# Fitting a nanobody to a DUF3303 protein

The surface this nanobody covers spans helices, a strand and nearby loops of a bacterial DUF3303 domain-containing protein. Every structure and outcome here is computed; none is measured.

Target: MDRYLIVSPHTVEECKKAIHQVHALGYITHFDWGCAVGDHTGWAIIEADSEAEALLVVPSFERPKARAVRLKKFSPEEVRGMHAAS

Starting nanobody: QVQLVESGGGSVQAGGSLRLSCVASGDTFSIDIMGWFRQAPGKEREGVAALKTRSGTTYYADSVKGRFTVSLDNAKNTVYLQMNSLKPEDTALYYCAAMQIRPLPGGGTVARLYWGQGTQVTVSA

This is the structural model for those sequences.
Amino acid sequence: MDRYLIVSPHTVEECKKAIHQVHALGYITHFDWGCAVGDHTGWAIIEADSEAEALLVVPSFERPKARAVRLKKFSPEEVRGMHAAS
Amino acid sequence: QVQLVESGGGSVQAGGSLRLSCVASGDTFSIDIMGWFRQAPGKEREGVAALKTRSGTTYYADSVKGRFTVSLDNAKNTVYLQMNSLKPEDTALYYCAAMQIRPLPGGGTVARLYWGQGTQVTVSA
Repeated sequence: MDRYLIVSPHTVEECKKAIHQVHALGYITHFDWGCAVGDHTGWAIIEADSEAEALLVVPSFERPKARAVRLKKFSPEEVRGMHAAS
Repeated sequence: QVQLVESGGGSVQAGGSLRLSCVASGDTFSIDIMGWFRQAPGKEREGVAALKTRSGTTYYADSVKGRFTVSLDNAKNTVYLQMNSLKPEDTALYYCAAMQIRPLPGGGTVARLYWGQGTQVTVSA
């Protein structure tokens, strides 16, 4: 499995629908939203077997505009190894 | 890892009923949500029903409310979807899904998403 940042933009008119649909499937607490501060986007960090599977958490009406960004978490030890190699 | 295996799909006439089962195996202790999605031919996969495993709280898409019931047997690690009053538009490949909440090193959490292979439901007029 890989770690993905889900980036799910929507219009101001779509915010309520997006929030309600994520809530309707029980995982609203796993999304963060910018709607209250004027950035109409939902974000989540999801581990999944593929980008396509990770994106399935996004409601279908806005899924074409969403993207999954594959992430890497660095440990302090990995960072020290980078300096030693340079 | 969690593995999900669906069963119980088949063909029925409109107005009929089917019960789908999904057995979870592997590291199932920390599964927080189990549920069902479906994909009709030529359409996007959509959520149908879900259940929070600890509270028993259930969630349903508007198109299935009052007709479908999701339930869990914790002893068998099995989630069910009872589908009543079936309509031709319910024809789809039905997928089991599970969401596991995992702690991250250094703090925070991540949701880990698992999918089954799907079971076909066909409703004839």

Numbering is sequential along each chain, without an antibody scheme. All mutations are in the binder's CDR loops, and each variant is built on and compared with the reference, the best design so far.

## Variant 1

Do K52→Y in CDR2 and V110→I and Y114→L in CDR3 raise binding?

Prediction: They lower it, and no reliable pose emerges. In the reference, K52 grazes target G26, V110 rests on target I45, I46 and E47, and Y114 meets target M1. Isoleucine may crowd that strand, but its effect is not isolated.

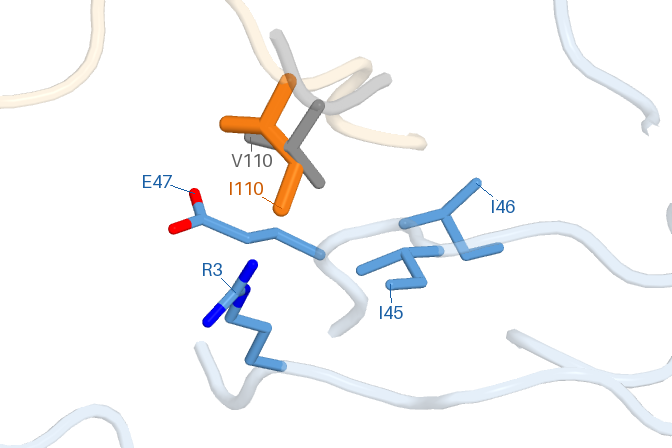
V110→I beside target R3, I45, I46 and E47, with the old side chain gray, the new orange and the target blue. These views use one predicted model apiece and draw its polar contacts as dashes; the text follows the consensus of the predictions, so the two can differ.

## Variant 2

Can Y59→N in CDR2, with A111→V and Y114→L, out-bind the reference?

Prediction: No, it falls short. Y59 covers target H23 through G26, whereas asparagine reaches only A24 and L25. V111 gains packing on target H30 and I46 but loses alanine's backbone hydrogen bond to I45. L114 only brushes target M1.

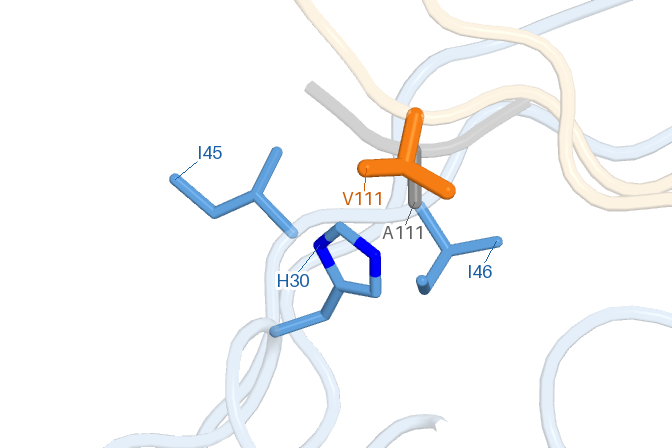
A111→V near target H30, I45 and I46.

## Variant 3

Do M99→V, A111→N and L113→H, all in CDR3, strengthen the hold?

Prediction: No, binding gets much weaker, with no dependable pose. M99 normally lies against target Y27 and H30, and L113 against target I46. Shortening one and making the other polar may undo hydrophobic packing.

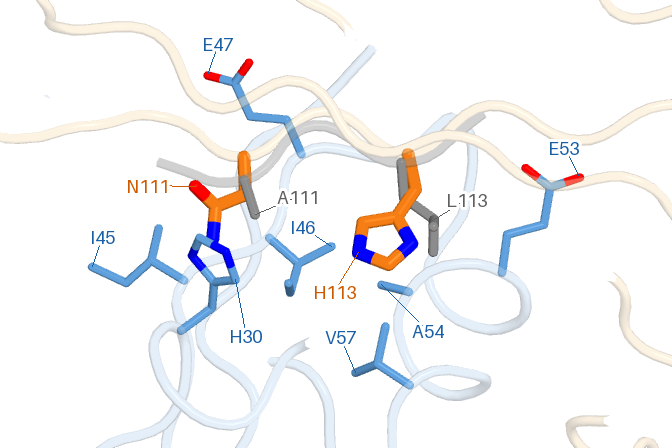
L113→H and A111→N overlaid on the reference pose, near target H30, I46 and E47.

## Variant 4

Do A50→L in CDR2, L113→P and Y114→K make a better or a worse binder?

Prediction: A far worse one, which cannot be placed with confidence. A50 ordinarily touches target L25, and L113 pairs its backbone with target E47. Proline lacks an amide hydrogen and could disrupt that pairing.

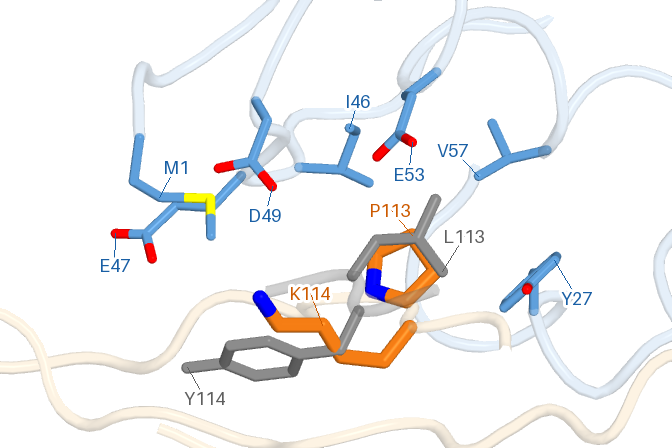
L113→P and Y114→K near target M1, I46 and E47.

## Variant 5

Do the CDR3 mutations P105→G, V110→I and R112→K raise binding?

Prediction: They lower it, leaving the pose uncertain. P105 has no stable contact, while R112 forms a salt bridge with target E47. Lysine keeps the charge with less reach, and glycine may loosen the loop.

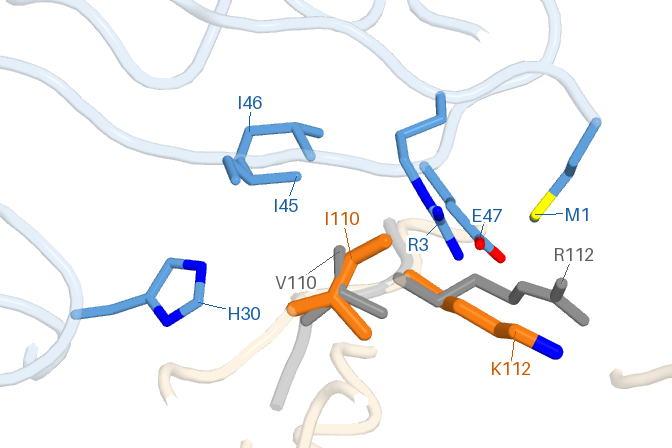
V110→I and R112→K near target M1, I45 and E47.

## Variant 6

Can Y59→A alone out-bind the reference?

Prediction: No, it roughly ties. Of tyrosine's patch on target H23 through G26, alanine retains just A24, while binder framework residue F37 gains target Y27. The broad aromatic contact appears dispensable.

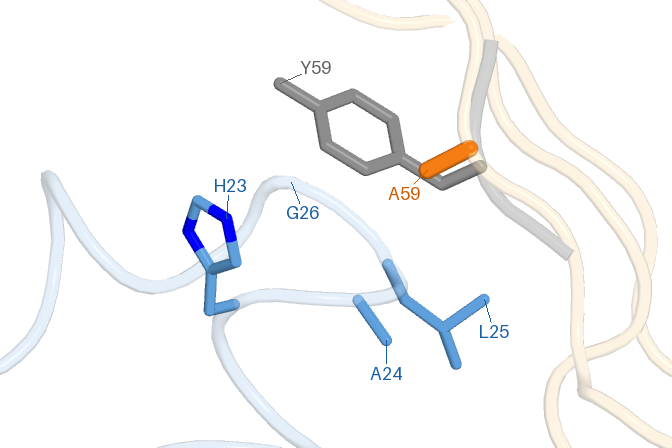
Y59→A facing target H23, A24, L25 and G26.

## Variant 7

Does L113→G strengthen the hold?

Prediction: No, binding gets much weaker and no convincing pose remains. This single mutation removes the side chain lying on target I46. Glycine's flexibility probably also unsettles the backbone pairing with target E47.

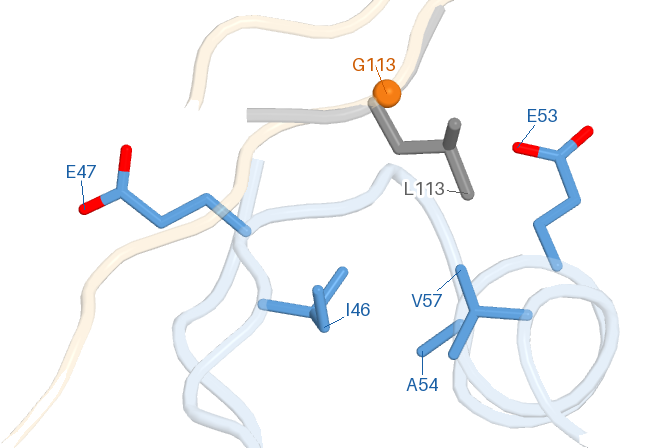
L113→G overlaid on the reference pose, near target I46, E47 and V57.

## Variant 8

Is the binder better or worse with I33→Y in CDR1, Y59→R and L113→D?

Prediction: Far worse, without a trustworthy pose. Tyrosine adds bulk where I33 meets target G26 and Y27. Aspartate replaces a greasy contact on target I46 with a negative charge near E47, a likely mismatch.

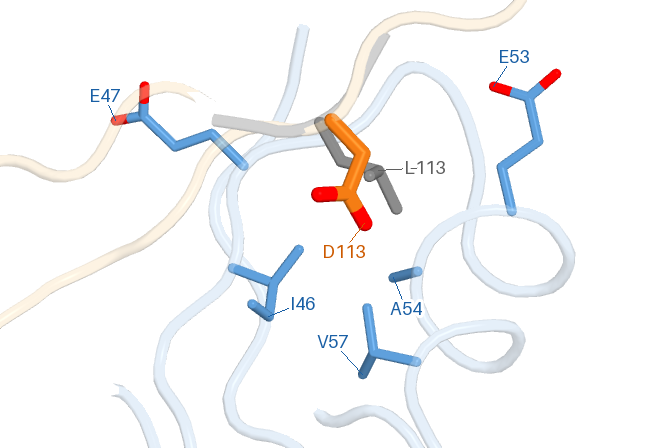
L113→D overlaid on the reference pose, near target I46, E47 and E53.

## Variant 9

Do Y59→I, R112→K and Y114→D raise binding?

Prediction: They lower it sharply, and the placement is unresolved. R112 and Y114 both touch target M1 in the reference, so altering them together may weaken that corner, though the cause cannot be assigned.

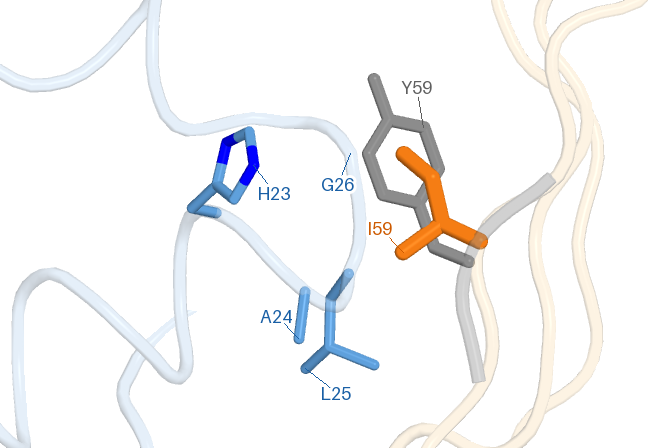
Y59→I facing target H23, A24, L25 and G26.

## Variant 10

Can P105→D, V110→H and A111→W out-bind the reference?

Prediction: No, it falls short and finds no clear pose. Two rings replace small residues that run along target I45 to E47, possibly obstructing the close approach that backbone hydrogen bonds require.

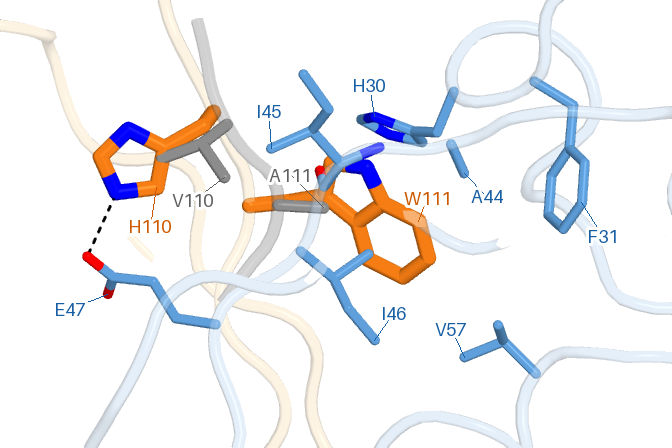
A111→W and V110→H near target H30, I45, I46 and E47.

## Variant 11

Do V110→I, R112→E and L113→R strengthen the hold?

Prediction: No, binding gets much weaker, with no credible pose. Glutamate would repel its former salt-bridge partner, target E47, and arginine brings charge to the hydrophobic contact with target I46.

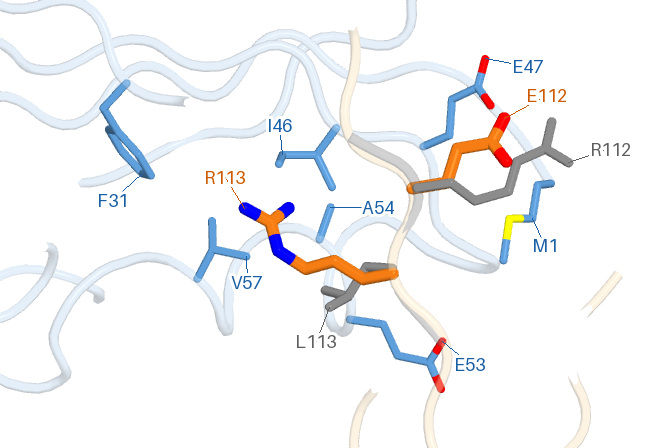
L113→R and R112→E overlaid on the reference pose, near target M1, I46 and E47.

## Variant 12

Do A50→W, Y59→F and L113→M make a better or a worse binder?

Prediction: A worse one, of uncertain pose. Phenylalanine and methionine are conservative replacements, but tryptophan may not fit where A50 meets target L25. Methionine's own effect remains unknown.

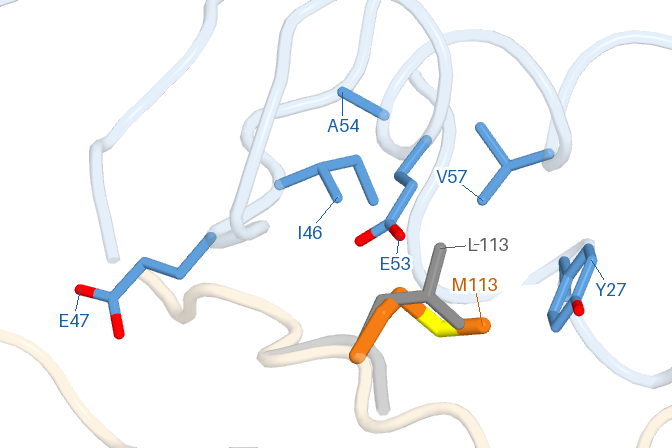
L113→M near target Y27, I46, E47 and V57.

## Variant 13

Do Y59→S and, in CDR3, I101→H and V110→F raise binding?

Prediction: They lower it greatly, and no firm pose results. Since position 59 tolerates alanine, suspicion falls more on replacing I101, which leans on target H30, or enlarging V110 against the target strand.

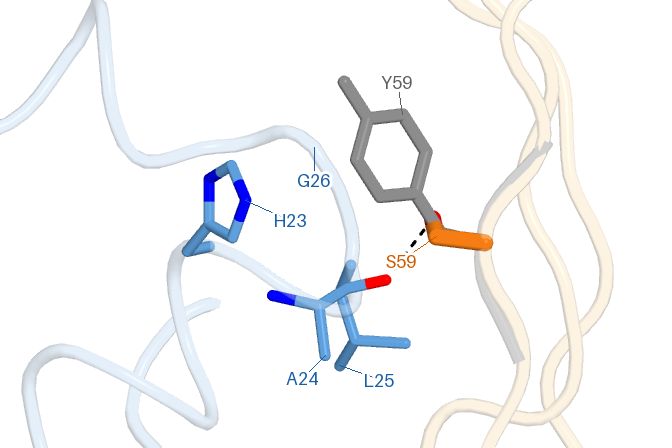
Y59→S facing target H23, A24, L25 and G26.

## Variant 14

Can A50→L, Y59→Q and P105→Y out-bind the reference?

Prediction: No, it falls short. L50 extends from target L25 to Y27, which binder F37 also reaches. Q59 trades some packing for hydrogen bonds to the backbone of target H23 and L25, and Y105 makes no lasting contact. These contacts do not explain the decline.

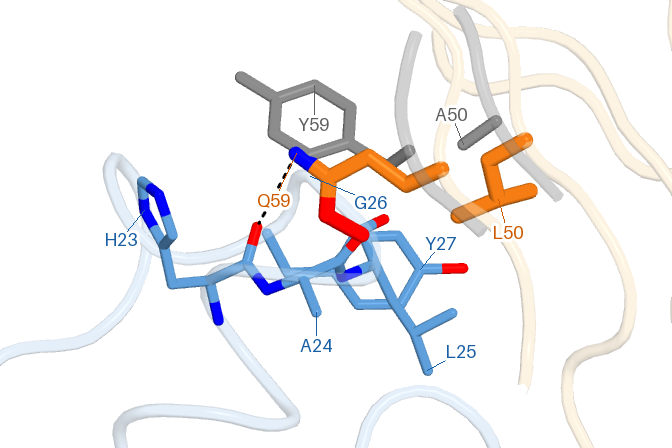
Y59→Q and A50→L near target H23, L25 and Y27.

## Variant 15

Do I33→F, P105→I and L113→T strengthen the hold?

Prediction: No, binding gets much weaker and the pose is in doubt. Threonine is shorter and more polar than the leucine on target I46, while phenylalanine may crowd target G26 and Y27.

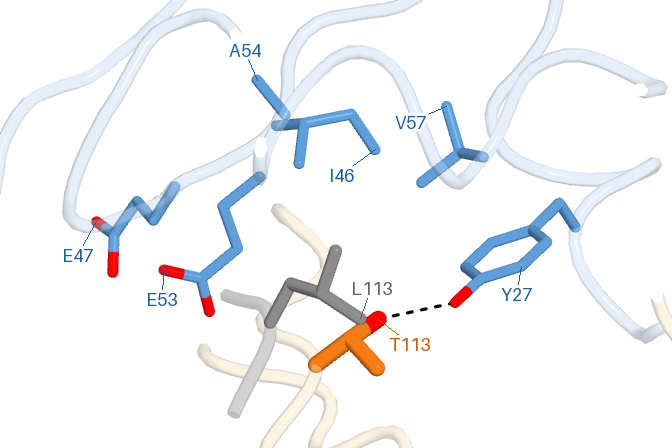
L113→T near target Y27, I46, E47 and V57.

## Variant 16

Is the binder better or worse with I33→V and the CDR3 mutations L104→Y and A111→K?

Prediction: Better, and this becomes the reference. V33 keeps target Y27 but releases G26. Y104 settles against target K73, which leucine only skims. K111 gives up the backbone bond to target I45, keeps the one to E47, packs on H30 and I46, and hydrogen-bonds to H30.

Binder D32, in CDR1, also gains a hydrogen bond to target H30, while binder F37 and M99 reach target Y27 and I46 respectively. The credit cannot be divided among the mutations.

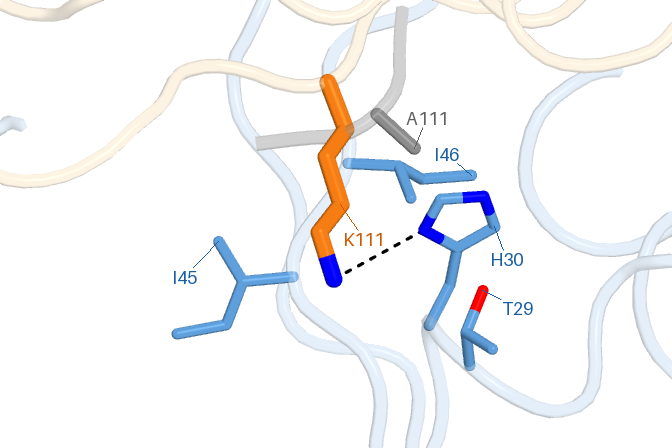
A111→K near target T29, H30, I45 and I46.

## Variant 17

Does Y104→F raise binding?

Prediction: It does, and it is carried forward. Phenylalanine extends tyrosine's contact with target K73 to F74 and S75, and binder V110 now touches K73 too. Without its hydroxyl, the ring presumably sits more snugly against this loop.

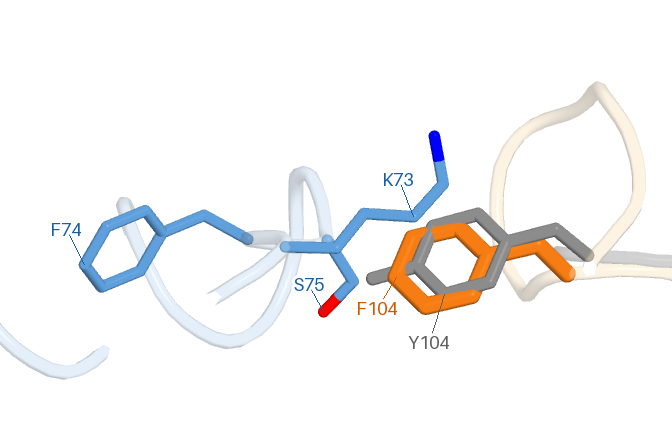
Y104→F beside target K73, F74 and S75.

## Variant 18

Can D32→G, A50→G and F104→V out-bind the reference?

Prediction: No, it falls far short. G32 loses the hydrogen bond to target H30, G50 scarcely reaches target A24 and L25, and V104 leaves the K73 to S75 loop. Binder K52 also loses a hydrogen bond to target T29, M99 its contact with I46, and V110 its contact with K73. The smaller side chains seem to loosen the interface broadly.

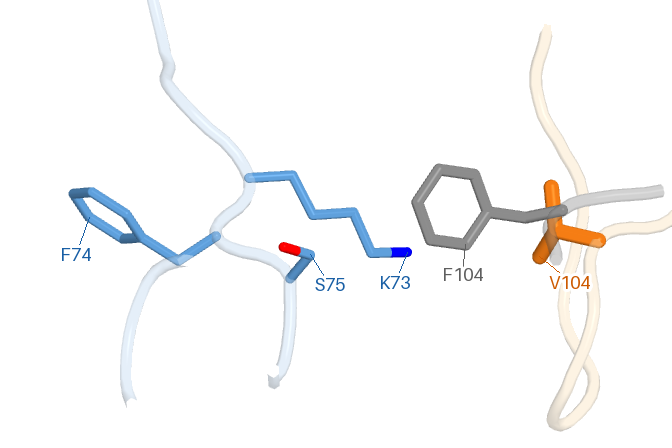
F104→V beside target K73, F74 and S75.

## Variant 19

Does R112→P strengthen the hold?

Prediction: No, binding gets much weaker, with no reliable pose. Proline cannot supply arginine's salt bridge to target E47 and may forfeit its packing on M1. It could also distort the backbone between binder K111 and L113, both bonded to E47.

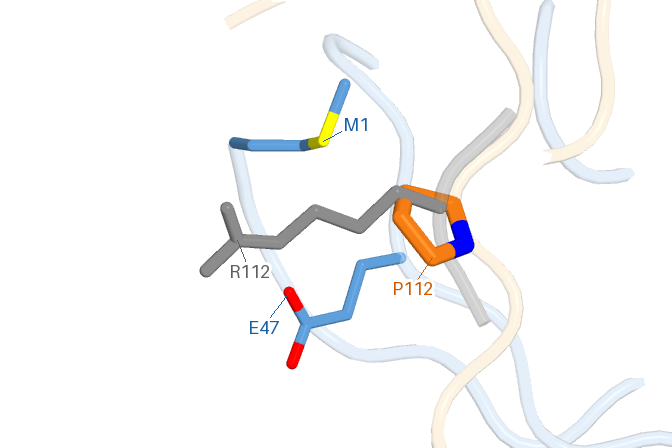
R112→P overlaid on the reference pose, near target M1 and E47.

## What does this target want from a binder?

The best design is variant 17, carrying I33→V, L104→F and A111→K. It is predicted to bind far better than the start, with moderate confidence in its interface.

Final nanobody: QVQLVESGGGSVQAGGSLRLSCVASGDTFSIDVMGWFRQAPGKEREGVAALKTRSGTTYYADSVKGRFTVSLDNAKNTVYLQMNSLKPEDTALYYCAAMQIRPFPGGGTVKRLYWGQGTQVTVSA

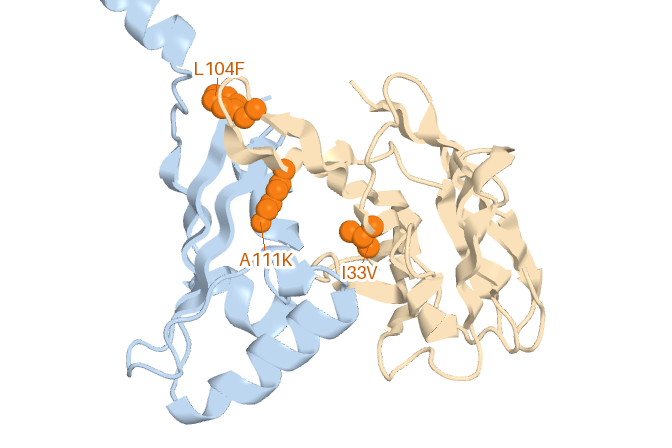
The final complex, with the target pale blue, the binder pale orange and side chains changed from the start as orange spheres.

The predictions favor a CDR3 that pairs its backbone with target E47, with leucine at 113 against target I46 and arginine at 112 for the salt bridge. Every variant altering either fares worse, although only L113→G and R112→P are tested alone.

They also favor phenylalanine over tyrosine at 104, against target K73 to S75. Around target H30, the best design offers hydrogen bonding from D32 and K111 and hydrophobic packing from M99 and I101, though their separate contributions are untested. Binder framework residues add support: F37 on target L25 and Y27, E44 on R63, and W115 on E53 and L56. Position 59 can shrink to alanine at little predicted cost.

The predictions argue most clearly against glycine at 113 and proline at 112. More tentatively, they discourage charge at 113 and extra bulk at 33, 50 or 110, which appear only in combined variants.